The target is an Arc family DNA-binding protein from Paracoccus.

Target sequence: MAYCLIMAQESESRSLDKVIVRLPDGMRDRIKAAAEANNRSMNAEIVATLEKEYPAPVPEVPEFDRIYALMSHIHAAETEEEQDIRMREANMVLDAADAPIRLQFSAERDYQGKRQIFMAMAPLGAIRRR

Starting binder: MESFEEILEKLKKKGDFLVIFRPDNGITFELEPEAIELFSIKDLEYLIKFLERLKARIDKFSDEEYREEAKRQIKKIIKLLKARLKELKSQ

Predicted starting complex, target first:
Amino acid sequence: MAYCLIMAQESESRSLDKVIVRLPDGMRDRIKAAAEANNRSMNAEIVATLEKEYPAPVPEVPEFDRIYALMSHIHAAETEEEQDIRMREANMVLDAADAPIRLQFSAERDYQGKRQIFMAMAPLGAIRRR
Amino acid sequence: MESFEEILEKLKKKGDFLVIFRPDNGITFELEPEAIELFSIKDLEYLIKFLERLKARIDKFSDEEYREEAKRQIKKIIKLLKARLKELKSQ
């Protein structure tokens, strides 16, 4: 699993936000010990702790019209390979929002042989694969 | 008012619990019975609202009998979600 530093816009260390903080006596050593216990750098330990205390806002769950637009976008693909790509992209959006809906292709095609899309309602870990 | 468990048991016995219509326009949905137990209050409120909007949009289907059957299935699912929501809010 790769660490992910919050990036401003450019290359790694020179483009990242930074702050200088003064630490009370002993705190640097405590952070260093925790980082070693977690097998990561002191900087990674600090960032992980800050991420826990100040998590990024969760994206809003998409409304009905947005999900309908995602389905239309999938249907509009010229090839089934592109439909698969668009399905994965749509579900990445829904996953990022922790939405209780995912999109899936039906095992059954319509009367014209075209793929059908349905919505599965469940938390991510409970969504049945079809 | 019927409890969540009673409604779930009735749906399982009738075998129509997960009937998903797949209209020509490609919009369907599916609900696993076990997944309902995992929904948070936030999820239940969202899904109820979502399904109410979906039910309102079914009027665009051309076949009146199909529209009414799809609405019946959505109403059953909404009833189940509302029962679970009431159960969680009473804890």

All structures and binding effects here come from computation, with nothing measured in the lab.

The first candidate makes the binder replacements D43→T and L47→I, and it ranks lower than the start. T43 trades packing on target P100 for a hydrogen bond to the L124 backbone. I47 keeps target M121 but loses P100 and I101, and the binder shifts. Both replacements loosen the hold on P100, though their effects can't be separated.

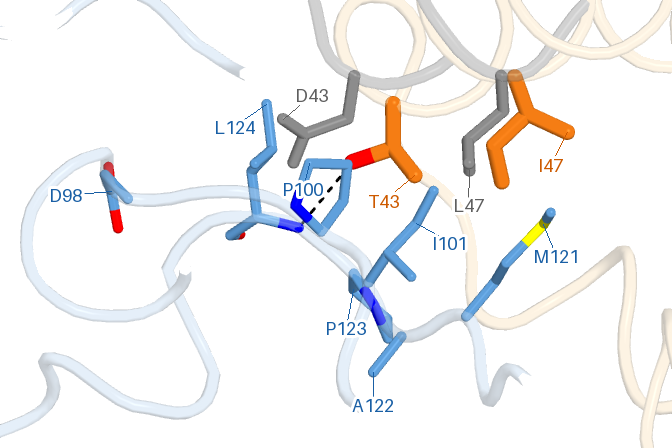
D43→T and L47→I near target P100, I101, M121 and L124, with old side chains gray, new ones orange and target residues blue. Dashes in these pictures mark polar contacts in a single prediction; the text follows the consensus of the predictions, so the two can differ.

With E30→F and Y46→L, predicted affinity is lower. Position 30 has no steady contact either way. Y46, on the binder's third helix, lies against target V61, P100 and I101 and hydrogen-bonds to the P62 backbone. Leucine keeps only V61 and P100, perhaps for lack of reach. The pose shifts, and new salt bridges elsewhere come at the price of binder R53 and R57 leaving target F64.

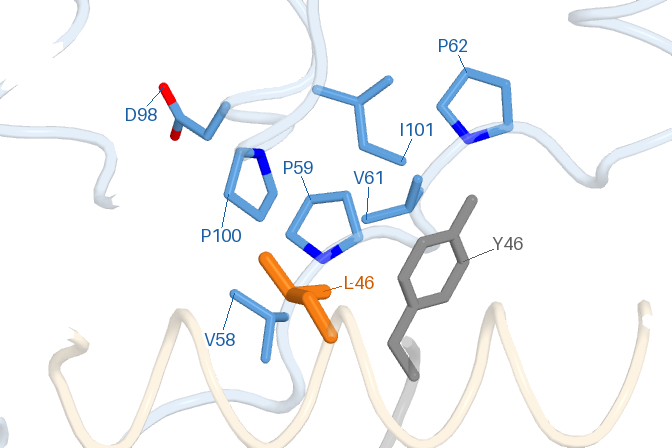
Y46→L beside target V61, P62, P100 and I101.

Trying E30→K alone leaves the ranking about the same. The pose moves, but neither side chain on this second binder strand holds a steady contact, which may be why the charge reversal is tolerated.

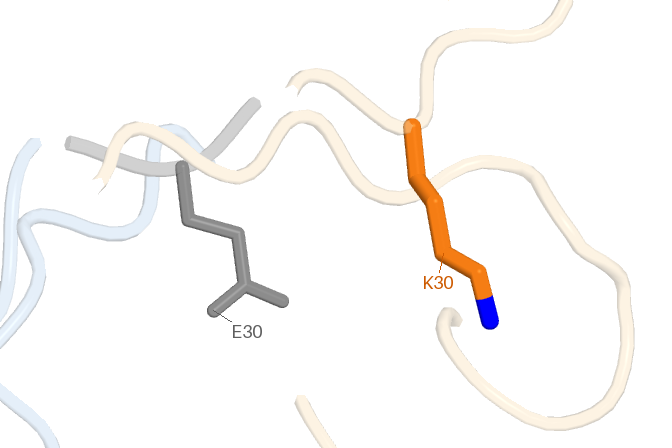
E30→K, with the old binder laid onto the new pose and no target residue close enough to draw.

E32→T with I77→N also makes little difference. These sites, in a loop and the fourth helix, stay clear of the target. A shifted pose brings binder L8, L11 and F61 against target Q104, I127 and Y68, respectively, without a predicted benefit.

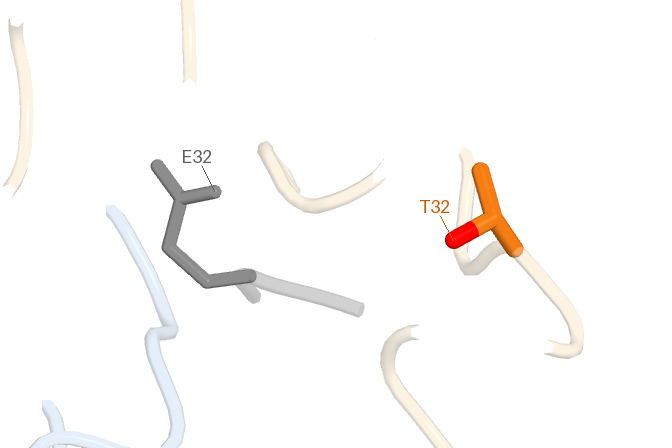
E32→T, with the old binder overlaid on the new pose and no target residue in drawing range.

The candidate carrying L54→A ranks higher and becomes the parent sequence. Both leucine and alanine touch target F64 from the third helix, but with alanine the pose shifts and binder F50 also reaches target E63. The smaller side chain plausibly lets the helix settle more comfortably around the F64 ring.

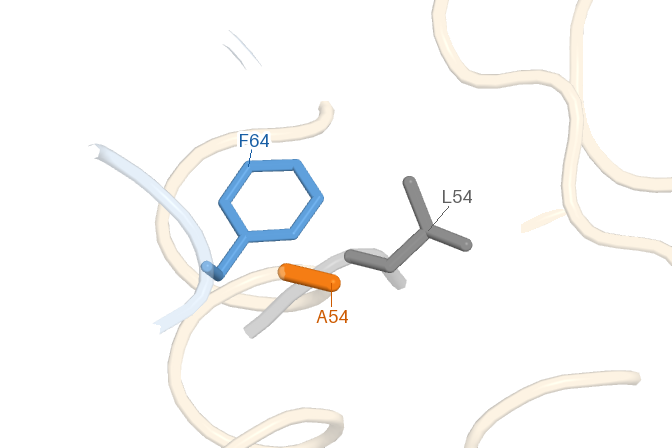
L54→A next to target F64.

After V19→E, predicted affinity is essentially unchanged, and the parent stays. Valine on the binder's first strand rests against target M121, while glutamate makes no lasting contact. That bit of hydrophobic packing seems dispensable here.

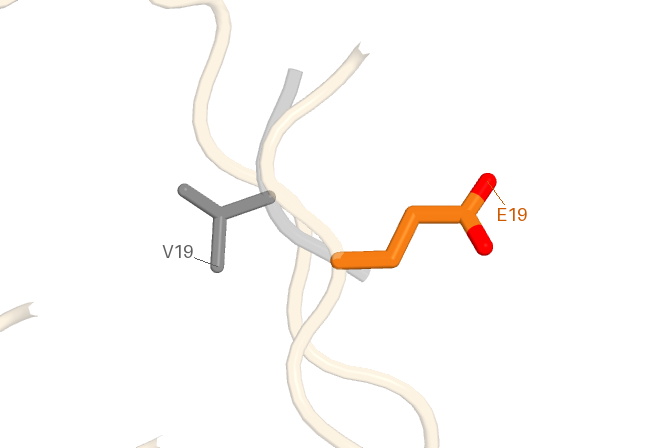
V19→E, with the old binder laid onto the new pose and no target residue near enough to show.

Pairing I27→G with Y46→F gives a higher rank, and both enter the parent sequence. Position 27, on the second strand, is out of contact before and after. F46 gives up target V61 and the P62 hydrogen bond, keeps P100 and I101, and adds E63 and A99. As the pose shifts, binder K42 forms a salt bridge with target D98, L11 meets I127 and R53 meets P62. The hydroxyl looks unnecessary on this largely nonpolar patch, but either replacement could be behind the gain.

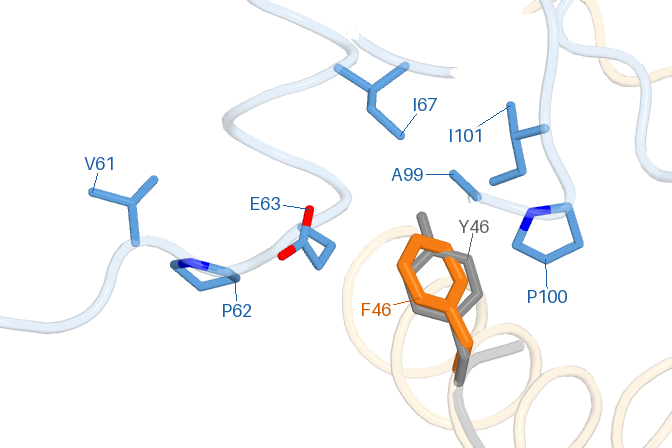
Y46→F among target V61, P62, E63, A99, P100 and I101.

A35→L together with D43→E ranks about level with the parent and is not kept. A35, in the second helix, only grazes target P123, and leucine has no steady contact. The longer E43 keeps target P100, adds P123 and hydrogen-bonds to the backbone of L124 and G125. Binder K42 loses its salt bridge to target D98, which may offset those additions.

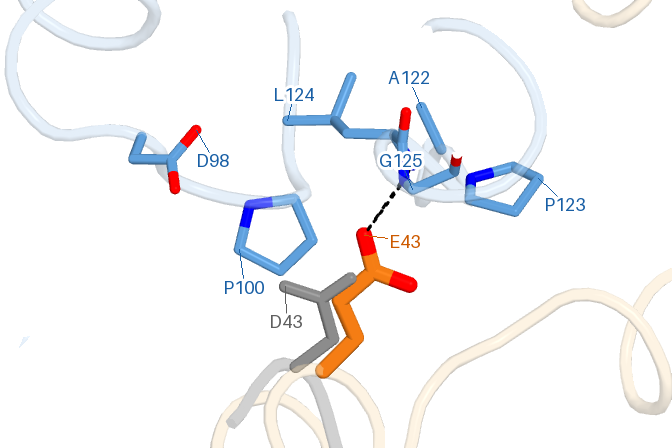
D43→E near target D98, P100, P123, L124 and G125.

Predicted affinity is lower for L47→Y plus F50→L. Y47 hydrogen-bonds to the target P100 backbone and still touches P100 and M121, but loses I101. F50 had spanned target E63, F64, I67, I101, M119 and M121, whereas leucine reaches only F64. The pose shifts, and backbone pairing with target M119 passes from binder F21 to T28. An underfilled hydrophobic pocket is a likely cause, though the bulky tyrosine may contribute.

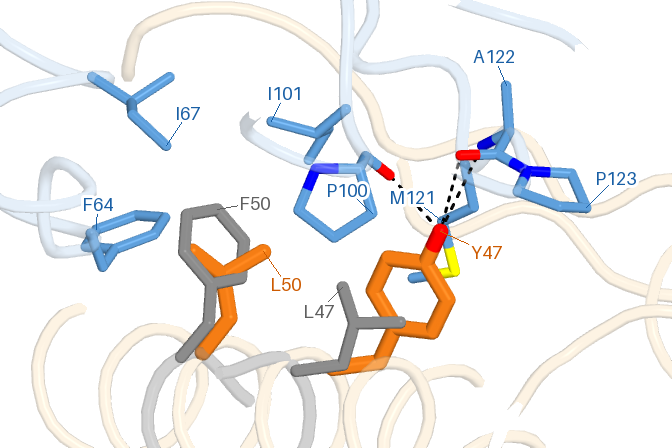
F50→L and L47→Y against target F64, I67, P100, I101 and M121.

The candidate with F21→H and F50→M ranks far lower. F21, on the first strand, packs against target F64 and M119 and pairs with the M119 backbone, all of which histidine loses. M50 retains only target F64 and I101, and binder R22 and P23 also lose packing. The two phenylalanines share a hydrophobic surface, and a more polar ring and a flexible chain probably cover it poorly.

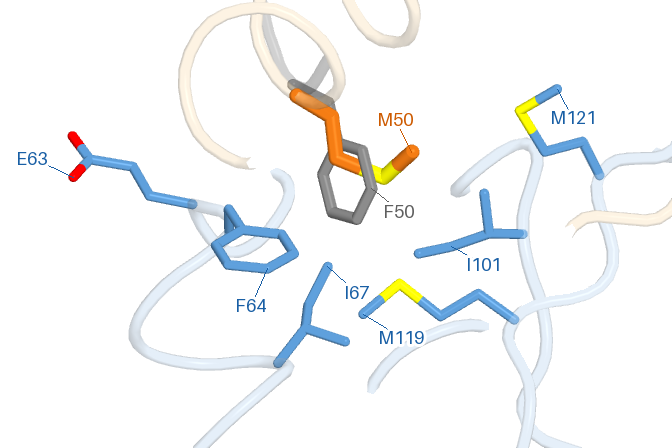
F50→M with target E63, F64, I67, I101, M119 and M121.

Combining L11→Y and D24→Y gives a lower rank. In the first helix, Y11 loses leucine's contact with target I127. In the loop after the first strand, Y24 lies against target H75 and Q116 but lacks aspartate's hydrogen bond to H75. Binder D43 and F46 also let go of target P100 and A99, respectively. The lost polar bond may matter, but this pair doesn't isolate it.

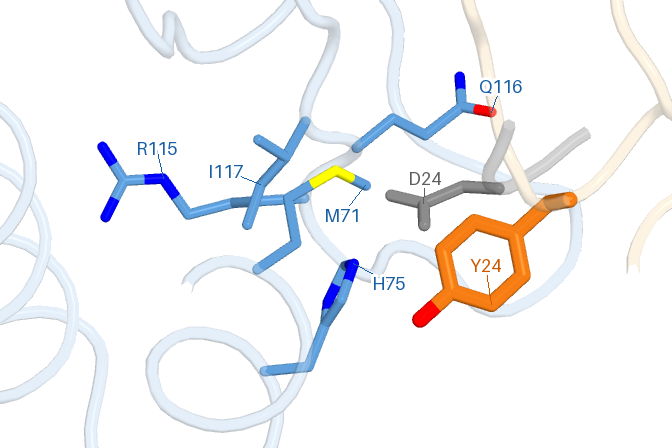
D24→Y beside target H75 and Q116.

E30→K, now tried on the current parent, leaves predicted affinity about where it was. Here K30 touches target A120 and forms backbone hydrogen bonds with M119 and M121, while binder F21 comes off target F64. Backbone pairing doesn't call for lysine in particular, and the exchange brings no clear gain.

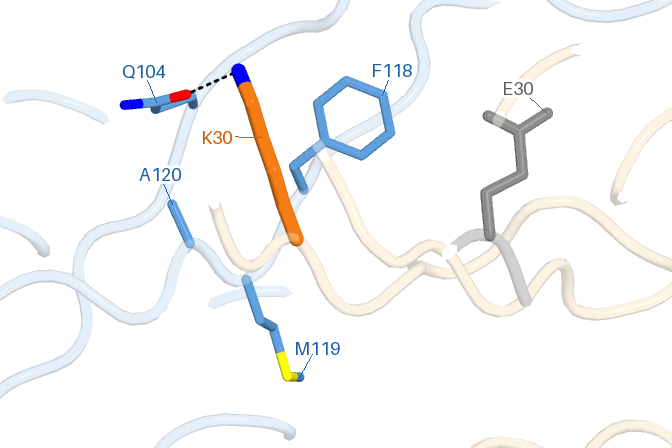
E30→K near target F118, M119 and A120, with the old binder laid onto the new pose.

With F46→M alone, predicted affinity is far lower. Methionine touches only target V61, abandoning E63, A99, P100 and I101, and binder R53 loses target P62. This single replacement shows how much position 46 matters. Taken with the earlier leucine candidate, it suggests that the site wants a broad, flat ring, as often suits packing against proline.

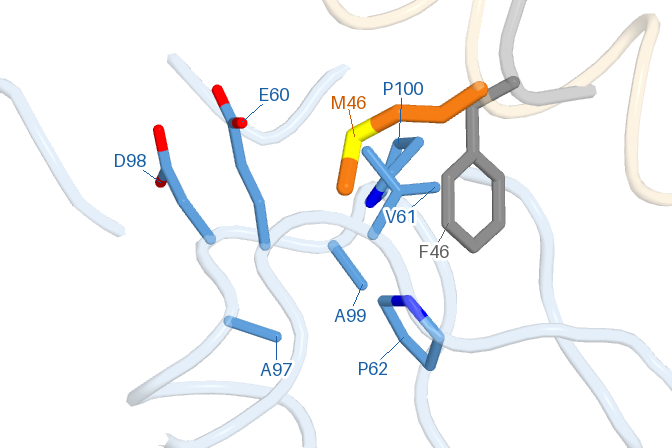
F46→M near target V61, P62, A99 and P100.

F29→V with L47→I ranks higher, making this the parent sequence. Position 29, on the second strand, has no steady contact in either form. I47 keeps only target M121, dropping P100 and I101, while binder F46 picks up target V61. Binder K42 loses its salt bridge, and R22 and P23 lose some packing. The contacts don't explain the gain. L47→I was also in the lower-ranked first candidate, so its partner replacement or the surrounding sequence seems to matter.

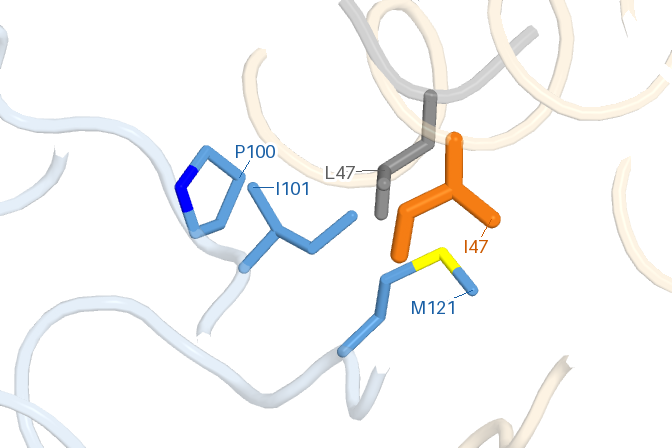
L47→I beside target P100, I101 and M121.

Next come F17→Q and F39→G, which together rank far lower. Binder loop residue F17 only brushes target A120, M121 and A122, and Q17 instead hydrogen-bonds to R130 in a different pose. F39, in another loop, covers target M121, A122 and P123, while glycine just skims P123. Losing that aromatic cover could well dislodge the binder, although both replacements may play a part.

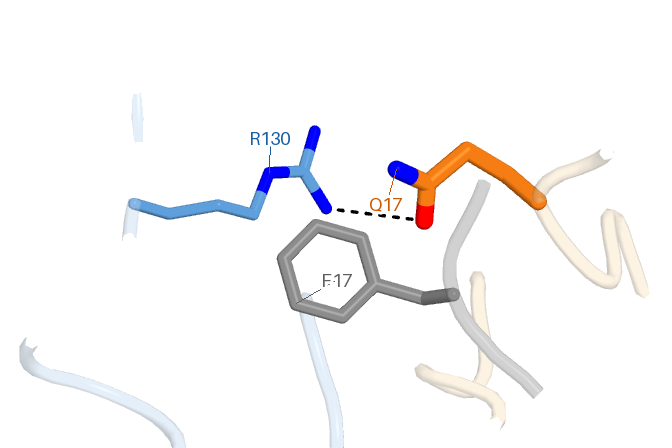
F17→Q near target R130, with the old binder overlaid on the new pose.

For T28→G, predicted affinity is lower. Neither residue has a steady target contact, so the interface offers no explanation. Threonine generally favors strands and glycine loosens them, so the binder's own sheet may suffer, especially with G27 next door.

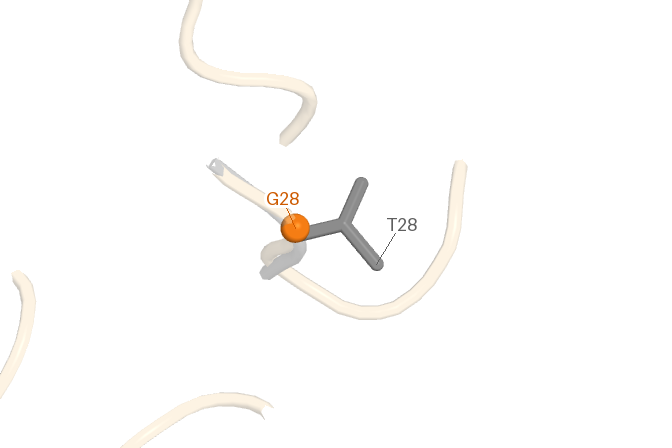
T28→G, with no target residue close enough to draw.

A candidate joining E30→K and D43→E ranks lower. K30 makes no steady contact. D43 already hydrogen-bonds to the target L124 backbone in this parent, and E43 adds a bond to G125 and packing on P100 and P123. These additions don't account for the drop, and neither candidate containing E43 improves on its parent.

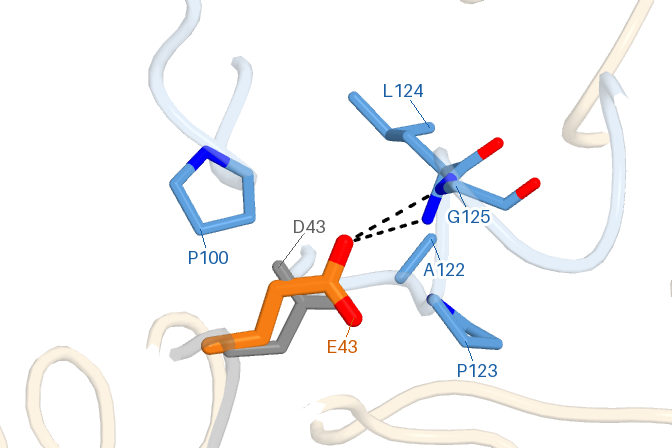
D43→E with target P100, P123, L124 and G125.

Putting E30→K with R57→Y also gives a lower predicted affinity. K30 is again out of contact. On the third helix, Y57 keeps target F64 and adds Y68 but gives up arginine's salt bridge with D65. Binder D24 also loses target Q116 and I117, among other rearrangements. The missing charge pair is a reasonable suspect, but E30→K hasn't been tried alone on this parent and could share the blame.

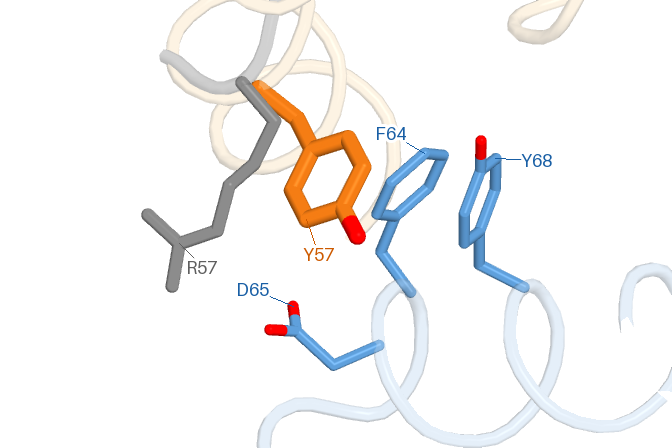
R57→Y near target F64, D65 and Y68.

The best design overall carries I27→G, F29→V, Y46→F, L47→I and L54→A. It ranks far higher than the start, and its interface is predicted with confidence.

Final binder: MESFEEILEKLKKKGDFLVIFRPDNGGTVELEPEAIELFSIKDLEFIIKFLERAKARIDKFSDEEYREEAKRQIKKIIKLLKARLKELKSQ

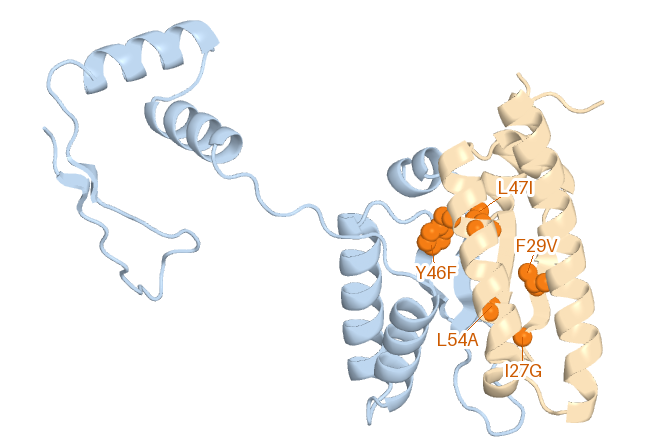
The whole final complex, with the target pale blue, the binder pale orange and side chains that differ from the start as orange spheres.

For this target, the predictions favor aromatic side chains over a broad hydrophobic surface. Binder F46 covers target V61, P100 and I101, and F50 sits among F64, I67, I101, M119 and M121. Binder F21 shares target F64 and M119, while F39 covers M121 through P123. The evidence is most direct for position 46, since the others were only changed in pairs. Beside target F64, alanine at binder position 54 does better than leucine, and position 47 keeps an aliphatic side chain against target M121.

Polar contacts surround that surface in the final model. Binder V19 and F21 pair backbone to backbone with target M121 and M119. Binder D24 hydrogen-bonds to target H75, D43 bonds to the L124 backbone, and R53 and R57 form salt bridges with D65. The predictions support keeping aspartate at 24 and 43 and arginine at 57, again on the basis of paired replacements.

They argue against trading those phenylalanines for smaller, more flexible or more polar residues, and against glycine at binder position 28. Extra contacts, such as those from E43 or Y57, are not enough on their own to raise predicted affinity.